# Design review: a minibinder for a DUF1330 protein

The target is a DUF1330 domain-containing protein from Verrucomicrobiaceae, and the sequence shown may be one domain of it. The site spans a helical stretch, several strand residues and adjoining loops, with a mix of nonpolar and charged side chains.

Target sequence: MSLTAGDTSEKEASTKALKTESAAEQPEQKVQAKKPAYVIFTREKTLDQAELETYWKMVGASLEGHPMKVLSGYGPHEVLEGDKTEGVVIAEFPSMEAAKAWYDSPAYRAAREHRFKGAVYRGILVEATPAPQ

Starting binder, 75 residues: QKNFELFANYENFKEMMYMYVFIFKQQAAEEDGDEDVVELIDEFEYLLDNADDEEDYYRAEYYFQKLMEIFLLKQ

Co-folded model of the target and the binder:
Amino acid sequence: MSLTAGDTSEKEASTKALKTESAAEQPEQKVQAKKPAYVIFTREKTLDQAELETYWKMVGASLEGHPMKVLSGYGPHEVLEGDKTEGVVIAEFPSMEAAKAWYDSPAYRAAREHRFKGAVYRGILVEATPAPQ
Amino acid sequence: QKNFELFANYENFKEMMYMYVFIFKQQAAEEDGDEDVVELIDEFEYLLDNADDEEDYYRAEYYFQKLMEIFLLKQ
Repeated sequence: MSLTAGDTSEKEASTKALKTESAAEQPEQKVQAKKPAYVIFTREKTLDQAELETYWKMVGASLEGHPMKVLSGYGPHEVLEGDKTEGVVIAEFPSMEAAKAWYDSPAYRAAREHRFKGAVYRGILVEATPAPQ
Repeated sequence: QKNFELFANYENFKEMMYMYVFIFKQQAAEEDGDEDVVELIDEFEYLLDNADDEEDYYRAEYYFQKLMEIFLLKQ
């Protein structure tokens, strides 16, 4: 009694059509548009304002050649739950790969040393959830 | 004129404005920006770098508002 074919729709397609899901899906995996990624920084505590200002003056140059879109940059905020934060930056990159390329770039690595001296941050990189069309 | 409490919150004013310097420079470069617009961005950044008193911050807000009007970031 095989009334449980619901969870095997891909398997039934592969067994009845002489298909191999790999043959139909591999090209799309290689050329499909990558999902955006978000970089989220929260500044928990300022330690040295001058170091932070040095960081800010350097971060712009670090973004040359890196496609960042700022979604929110220290905009007005309200903490709904949990500990206070001094401010939030949310930025978008076209992919996890693009965000990591920036974060690990020589220019940003130099800039972020000043951020480390200037403040305590939490930094998170997260991939966007796919949206159905 | 009110102090910067109405703008956002004071500890983030300078950081937020530097984020916008970056945004404006990026957009100007993408659009082959008008020389006058590029100069306005440079003046805004100079004011931020040298801001010392309330009048300087008030003037920086004025430049920010003019640049926002030029670039209209919403669709």

Nothing here comes from a binding experiment: structures and outcomes alike are computed predictions.

The starting binder engages mostly through helix 2. Its E15 forms a salt bridge with target R43 and lies against target W56 and Y74, while its Y18, F22 and I23 meet target W56, L63 and V70, respectively. Substitutions are always in the binder, and each variant is built on and compared with the baseline, the best design so far.

## The target's helical face and the binder's periphery

For binding to the target, F22L is predicted to be beneficial. The phenylalanine in helix 2 contacts target L63, whereas leucine reaches both V59 and L63, suggesting that a branched aliphatic side chain fits this patch better than a flat ring. The pose shifts, bringing binder Y10 against target P76 and into hydrogen bonds with the backbone of target Y74 and G75. Binder K14 gives up its salt bridge to target E53, and binder M16 its contact with target Y74. F22L is carried forward.

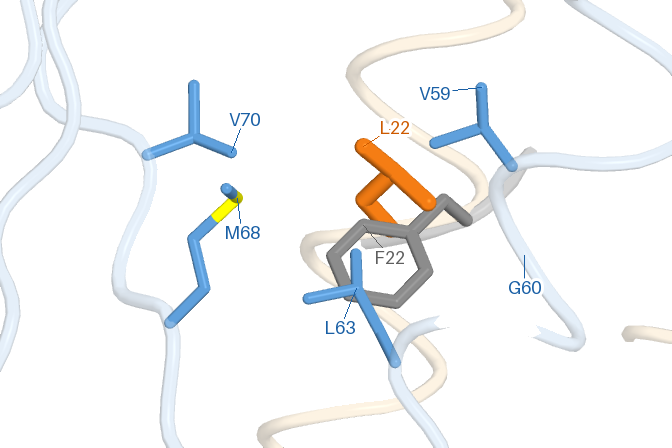
F22L, with the old side chain in gray, the new one in orange, and target residues including V59 and L63 in blue. Throughout, dashed lines are the polar contacts of just the one model drawn; only those that persist from model to model count as bonds in the text.

Combining E11M, K14L and E15Y produces looser predicted binding than the baseline. Binder M11 gains contact with target Q49, while position 14 loses its faint touch on target E53. Binder Y15 lies against target R43, L52, W56 and Y74, but a neutral ring cannot keep the salt bridge to R43. The pose moves, and binder Y10 disengages. The lost charge pair is a plausible cause, though this variant cannot separate the substitutions. None is kept.

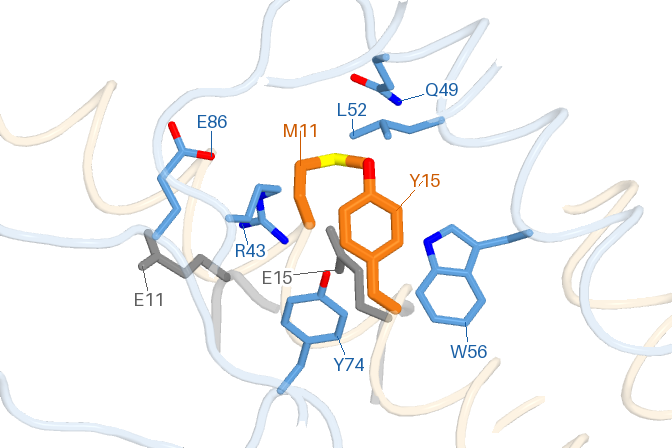
E15Y and E11M, with target R43, Q49, W56 and Y74.

With D49F, the binder is expected to bind more tightly. The aspartate in helix 3 touches only target K57, while phenylalanine also reaches target W56, and binder Y18 gains a hydrogen bond to target E53. The ring probably helps by covering the tryptophan and the nonpolar stem of the lysine. D49F joins the baseline.

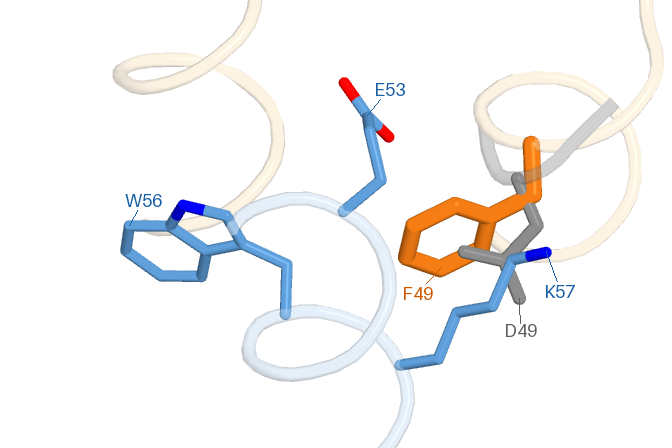
D49F, with target E53, W56 and K57.

It seems from the prediction that the variant with D32N, Q65E and K74N binds more strongly than the baseline. Binder position 32 is in a loop, and the others are in helix 4. None has a lasting contact with the target before or after, so the contacts do not explain the gain. All three are carried forward as a group.

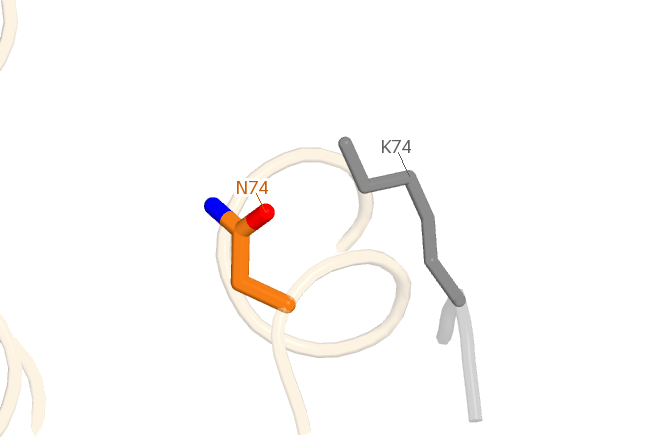
K74N, with the old binder laid onto the new pose and no target residue close enough to draw.

## Around target R43, E53 and W56

The E15G variant's computed affinity is far lower than the baseline's. Glycine removes the salt bridge to target R43 and only grazes target W56 and Y74. Binder Y18 also loses target E53, and binder M19 loses target W56, although binder K14 regains its salt bridge. The missing side chain is the likely cause, perhaps compounded by glycine's tendency to loosen a helix. E15 stays.

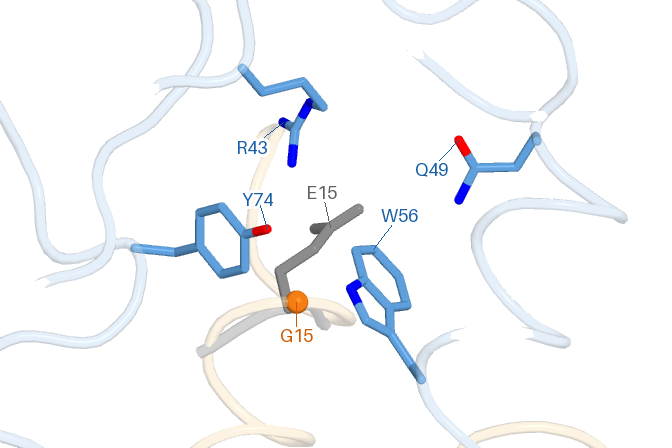
E15G, with target R43, Q49, W56 and Y74.

The E45L variant probably binds much worse, according to the model. The glutamate in helix 3 only brushes target W56, and leucine makes no consistent contact. Elsewhere, binder Y18 parts from target E53, and binder Q26 loses its hydrogen bond to the backbone of target H66. The position's own contacts do not explain so large an effect, which may be indirect. E45 stays.

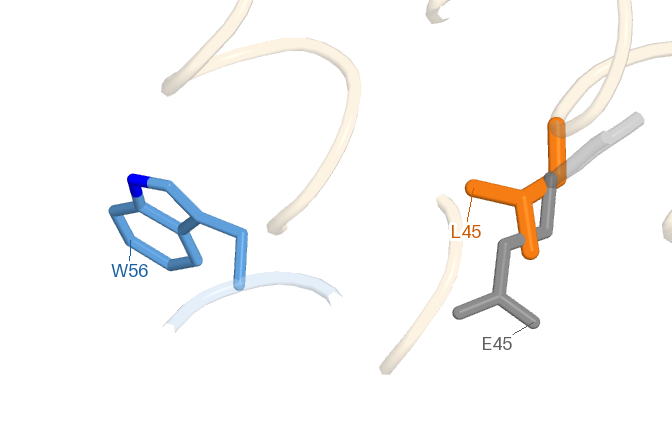
E45L, with target W56.

For binding to the target, K14V is predicted to be very harmful. The lysine in helix 2 has only marginal contact with target E53, but valine has none, and binder Y10 loses its hold on the target loop. A positive charge near E53 may matter even without a steady salt bridge, or the β-branched valine may suit the helix poorly. The substitution is dropped.

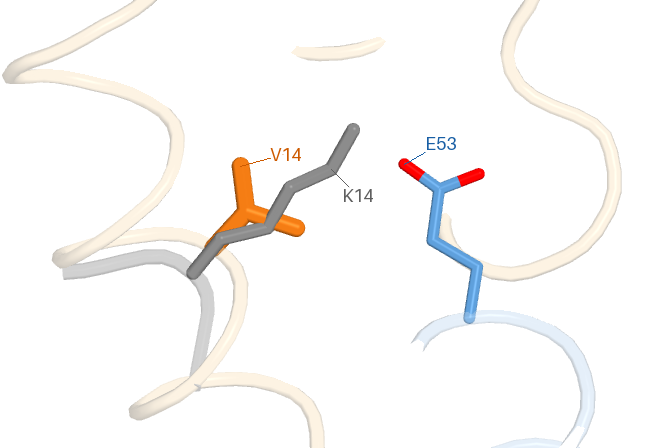
K14V, with target E53.

## The target's loops and the patch at L63

Y10W produces far looser modelled binding than the baseline. The tyrosine, in a binder loop, hydrogen-bonds to the backbone of target Y74 and G75 and rests on P76. Tryptophan keeps none of this, and nearby binder N12 loses its contacts too. Binder E11 gains a hydrogen bond to target Q49 but approaches the like-charged target E53. The larger ring, lacking a hydroxyl, apparently cannot seat the loop in the same way. Y10 stays.

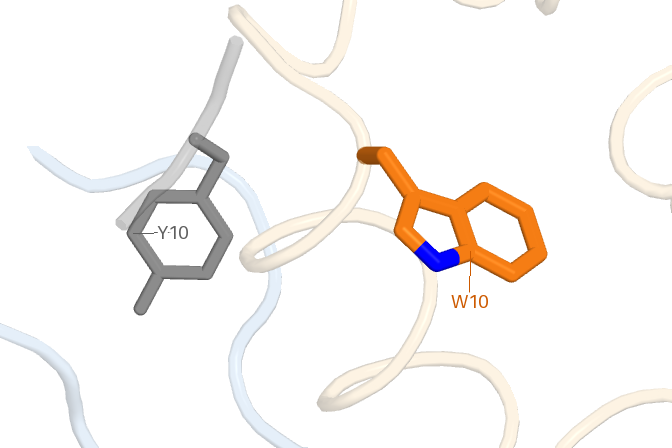
Y10W, with the old binder laid onto the new pose and no target residue near enough to show.

With L22W, the binder is expected to bind much less tightly. Tryptophan keeps target L63 but trades V59 for G60 and M68. The pose shifts, and binder Y10 leaves the target loop, a loss that new contacts from binder E11, K14 and E15 do not appear to offset. The indole is probably too bulky for this patch, and it is not kept.

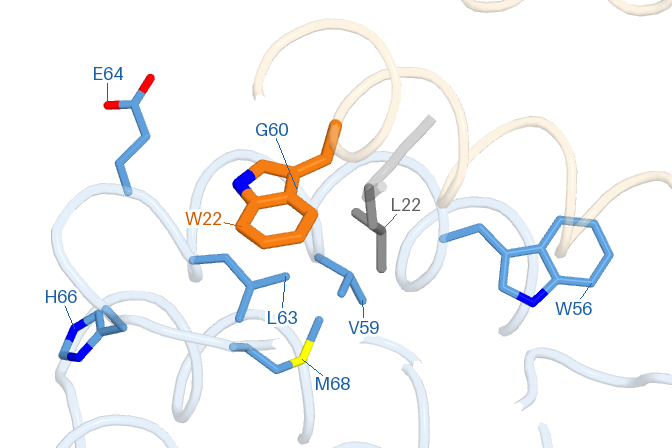
L22W, with target V59, G60, L63 and M68.

It seems that the L22V variant, as modelled, binds far less strongly than the baseline. Valine touches target L63 but no longer V59, and again the pose moves and binder Y10 detaches. Taken with phenylalanine and tryptophan, this suggests a narrow size preference that leucine satisfies. L22 stays.

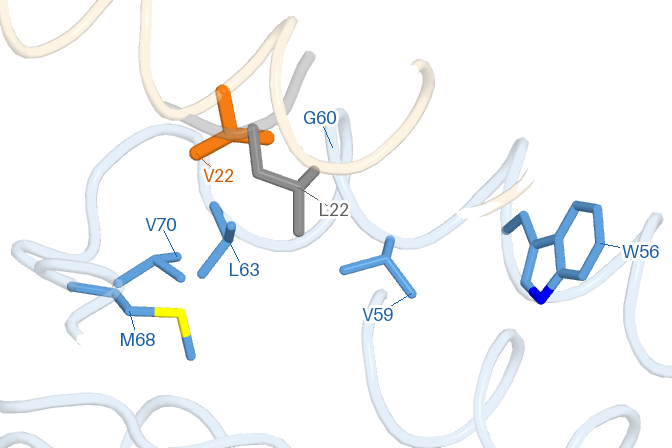
L22V, with target V59, L63 and their neighbors.

The N12D variant's predicted affinity is far lower than the baseline's. In the binder loop, asparagine hydrogen-bonds to target R43 and the backbone of target E86, and lies against target Y74. Aspartate holds none of these contacts, and those of binder Y10 go as well. An acid might look attractive beside arginine, but its side chain cannot donate a hydrogen bond and may be repelled by target E86. N12 stays.

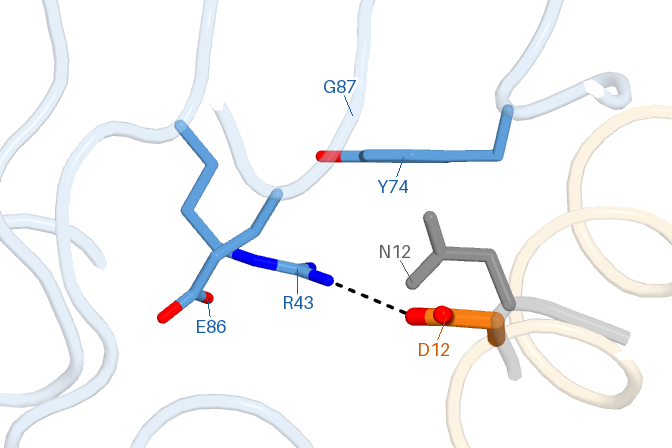
N12D, with target R43, Y74, E86 and G87.

The Q26Y variant probably binds about as well as the baseline, by prediction. The glutamine in helix 2 hydrogen-bonds to the backbone of target H66 and M68, whereas tyrosine lies along target P67, M68 and K69. Broader packing seems to balance the lost polar contacts. The baseline keeps Q26.

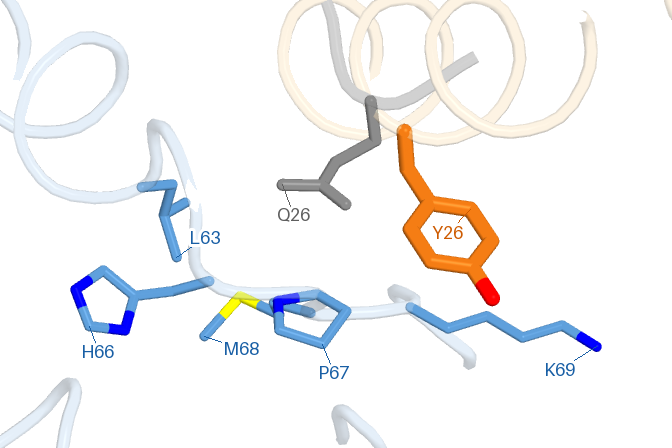
Q26Y, with target H66, P67, M68 and K69.

## Binder helix 2 and its surroundings

Together, E15Q, L22R and I23L are predicted to be very harmful to binding. The original residues meet target R43, W56, Y74, V59, L63 and V70, but the variant cannot be placed reliably, so its contacts are unknown. Neutralizing the partner of R43 and putting a charge into a nonpolar patch could both contribute. The set is discarded.

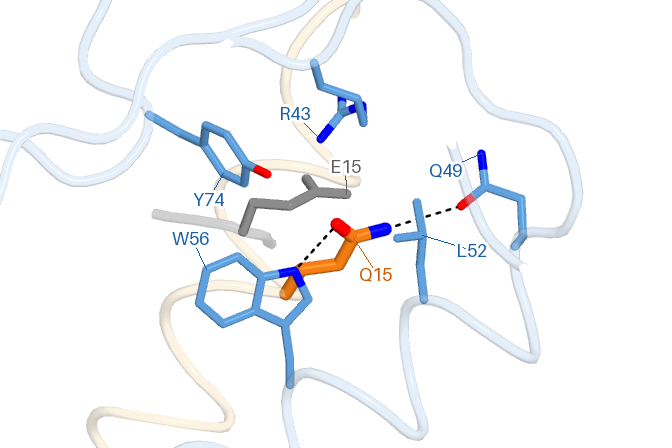
E15Q, with target R43, L52, W56 and Y74.

K25I produces looser computed binding than the baseline. Isoleucine settles against target G60, which the lysine only skims, but neighboring binder Q26 loses its hydrogen bond to the backbone of target M68. The closer packing may disturb this part of helix 2. K25 stays.

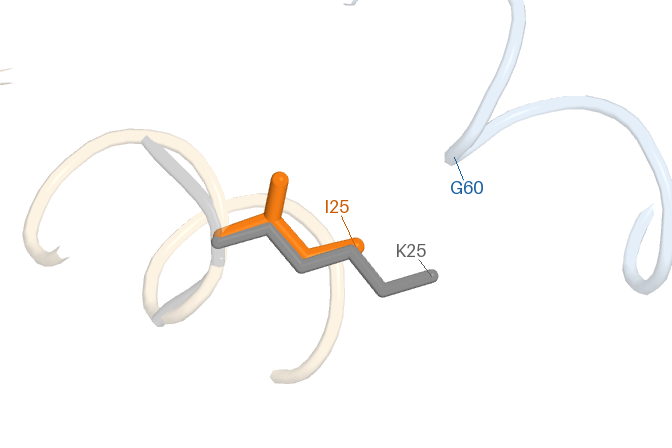
K25I, with target G60.

With E11P, E15G and L22I, the binder is expected to bind less tightly. Binder position 11 remains out of steady contact, and binder I22 meets target V59, G60 and L63, but glycine again forfeits the salt bridge to target R43. The penalty is smaller than for E15G alone, so the other substitutions may compensate in part, though neither can be singled out. None is kept.

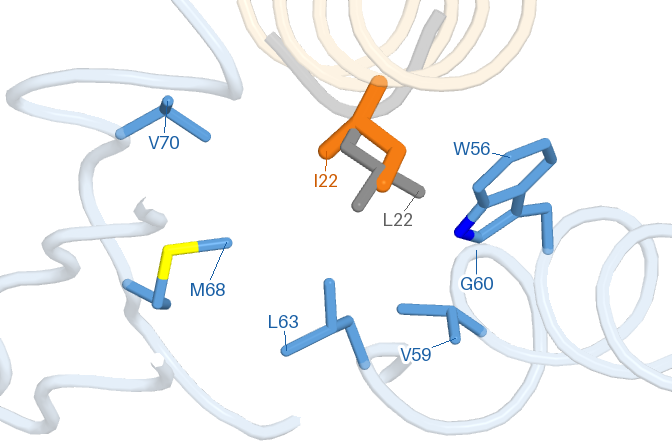
L22I, with target V59, G60 and L63.

It seems from the model that the Y18F variant binds about as strongly as the baseline. Phenylalanine stays against target W56 while losing the hydrogen bond and packing with target E53. The ring therefore appears to matter more than the hydroxyl here. The baseline keeps Y18.

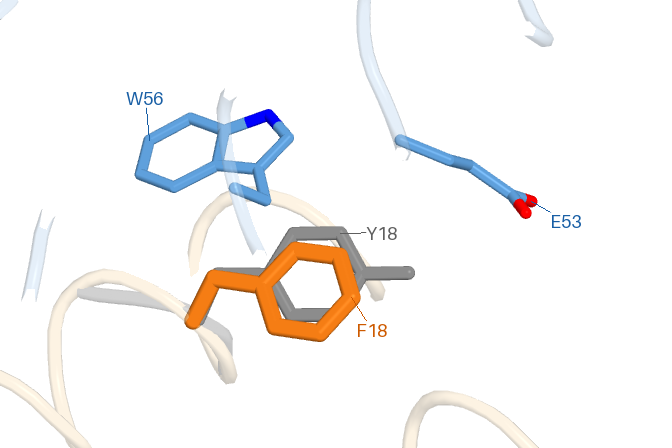
Y18F, with target E53 and W56.

The Y10F variant's predicted affinity is lower than the baseline's. The ring still rests on target P76, but without the hydroxyl the hydrogen bonds to the backbone of target Y74 and G75 disappear. Binder M16 picks up target G75, and binder Y18 loses its packing against target E53. Unlike at position 18, the hydroxyl seems to contribute, perhaps by fixing the loop in place. Y10 stays.

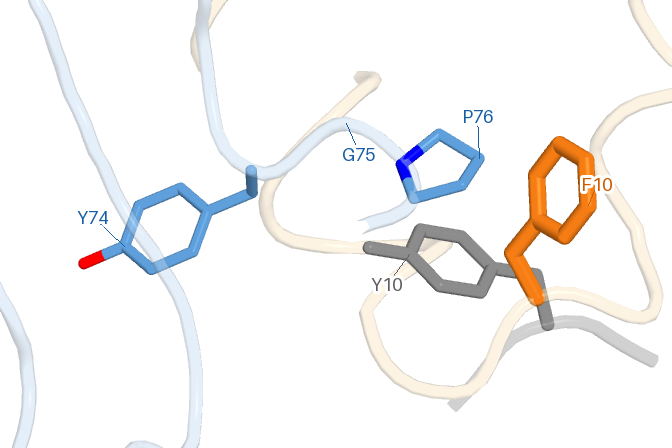
Y10F, with target Y74, G75 and P76.

The D42N variant probably binds about equally well, as computed. Neither side chain at this helix 3 position has a persistent contact with the target, which is consistent with the charge mattering little. The baseline is unchanged.

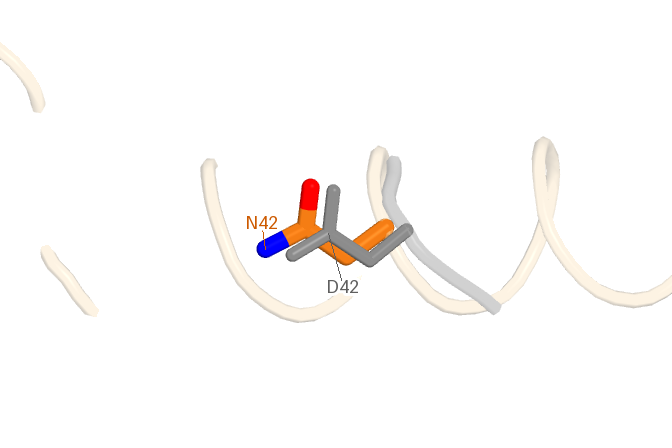
D42N, with no target residue close enough to draw.

For binding to the target, E15Q alone is predicted to be very harmful. Glutamine preserves the packing against target W56 and Y74 but loses the salt bridge to target R43, and binder Y10 comes away from the target loop. Because the side chain hardly changes in size, this points to the negative charge as the key feature, in keeping with the glycine and tyrosine variants. E15 stays.

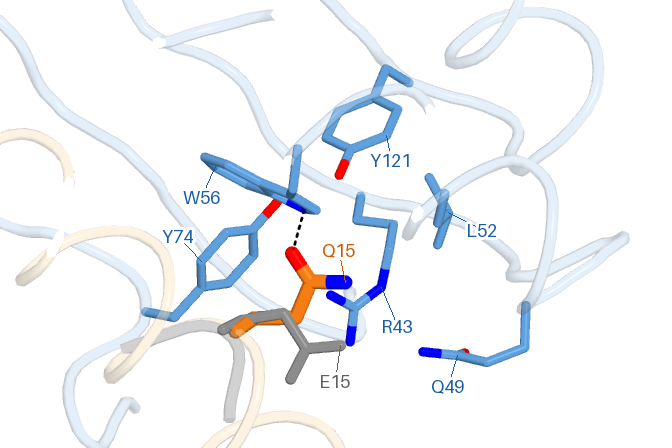
E15Q, with target R43, W56, Y74 and Y121.

## The interface as a whole

The best design carries F22L, D32N, D49F, Q65E and K74N. It is predicted to bind far better than the starting binder, and its interface is modelled with confidence.

Final binder: QKNFELFANYENFKEMMYMYVLIFKQQAAEENGDEDVVELIDEFEYLLFNADDEEDYYRAEYYFEKLMEIFLLNQ

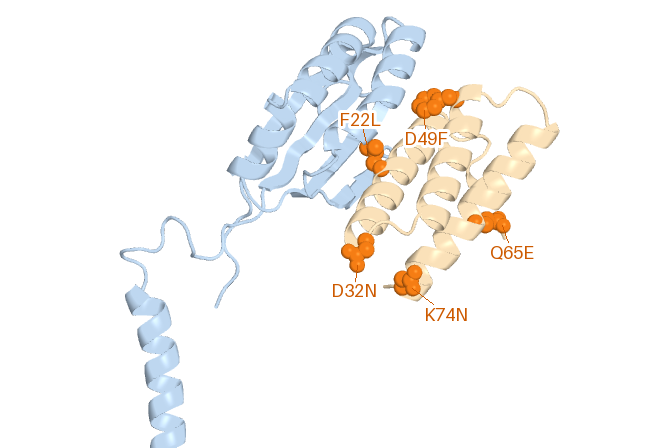
The final complex, with the target in pale blue, the binder in pale orange, and side chains that differ from the start as orange spheres.

The predictions favor specific polar chemistry around target R43 and Y74. Binder position 15 calls for glutamate to pair with the arginine, position 12 for asparagine to link it with the backbone of target E86, and position 10 for tyrosine to reach the backbone of target Y74 and G75.

On the nonpolar surface, they favor leucine at binder position 22 against target V59 and L63, and aromatic rings at binder positions 18 and 49 against target W56. Binder M16, M19 and I23 complete the packing around target V70 and Y74, though none is tested alone. Position 18 tolerates phenylalanine, and position 26 accepts glutamine or tyrosine.

In the binder, the predictions argue against neutralizing E15, placing an acid at position 12, exchanging Y10 for another aromatic residue, or making position 22 larger or smaller than leucine. They also disfavor replacing the charged K14, K25 and E45 with branched nonpolar residues, however slight their direct contacts appear.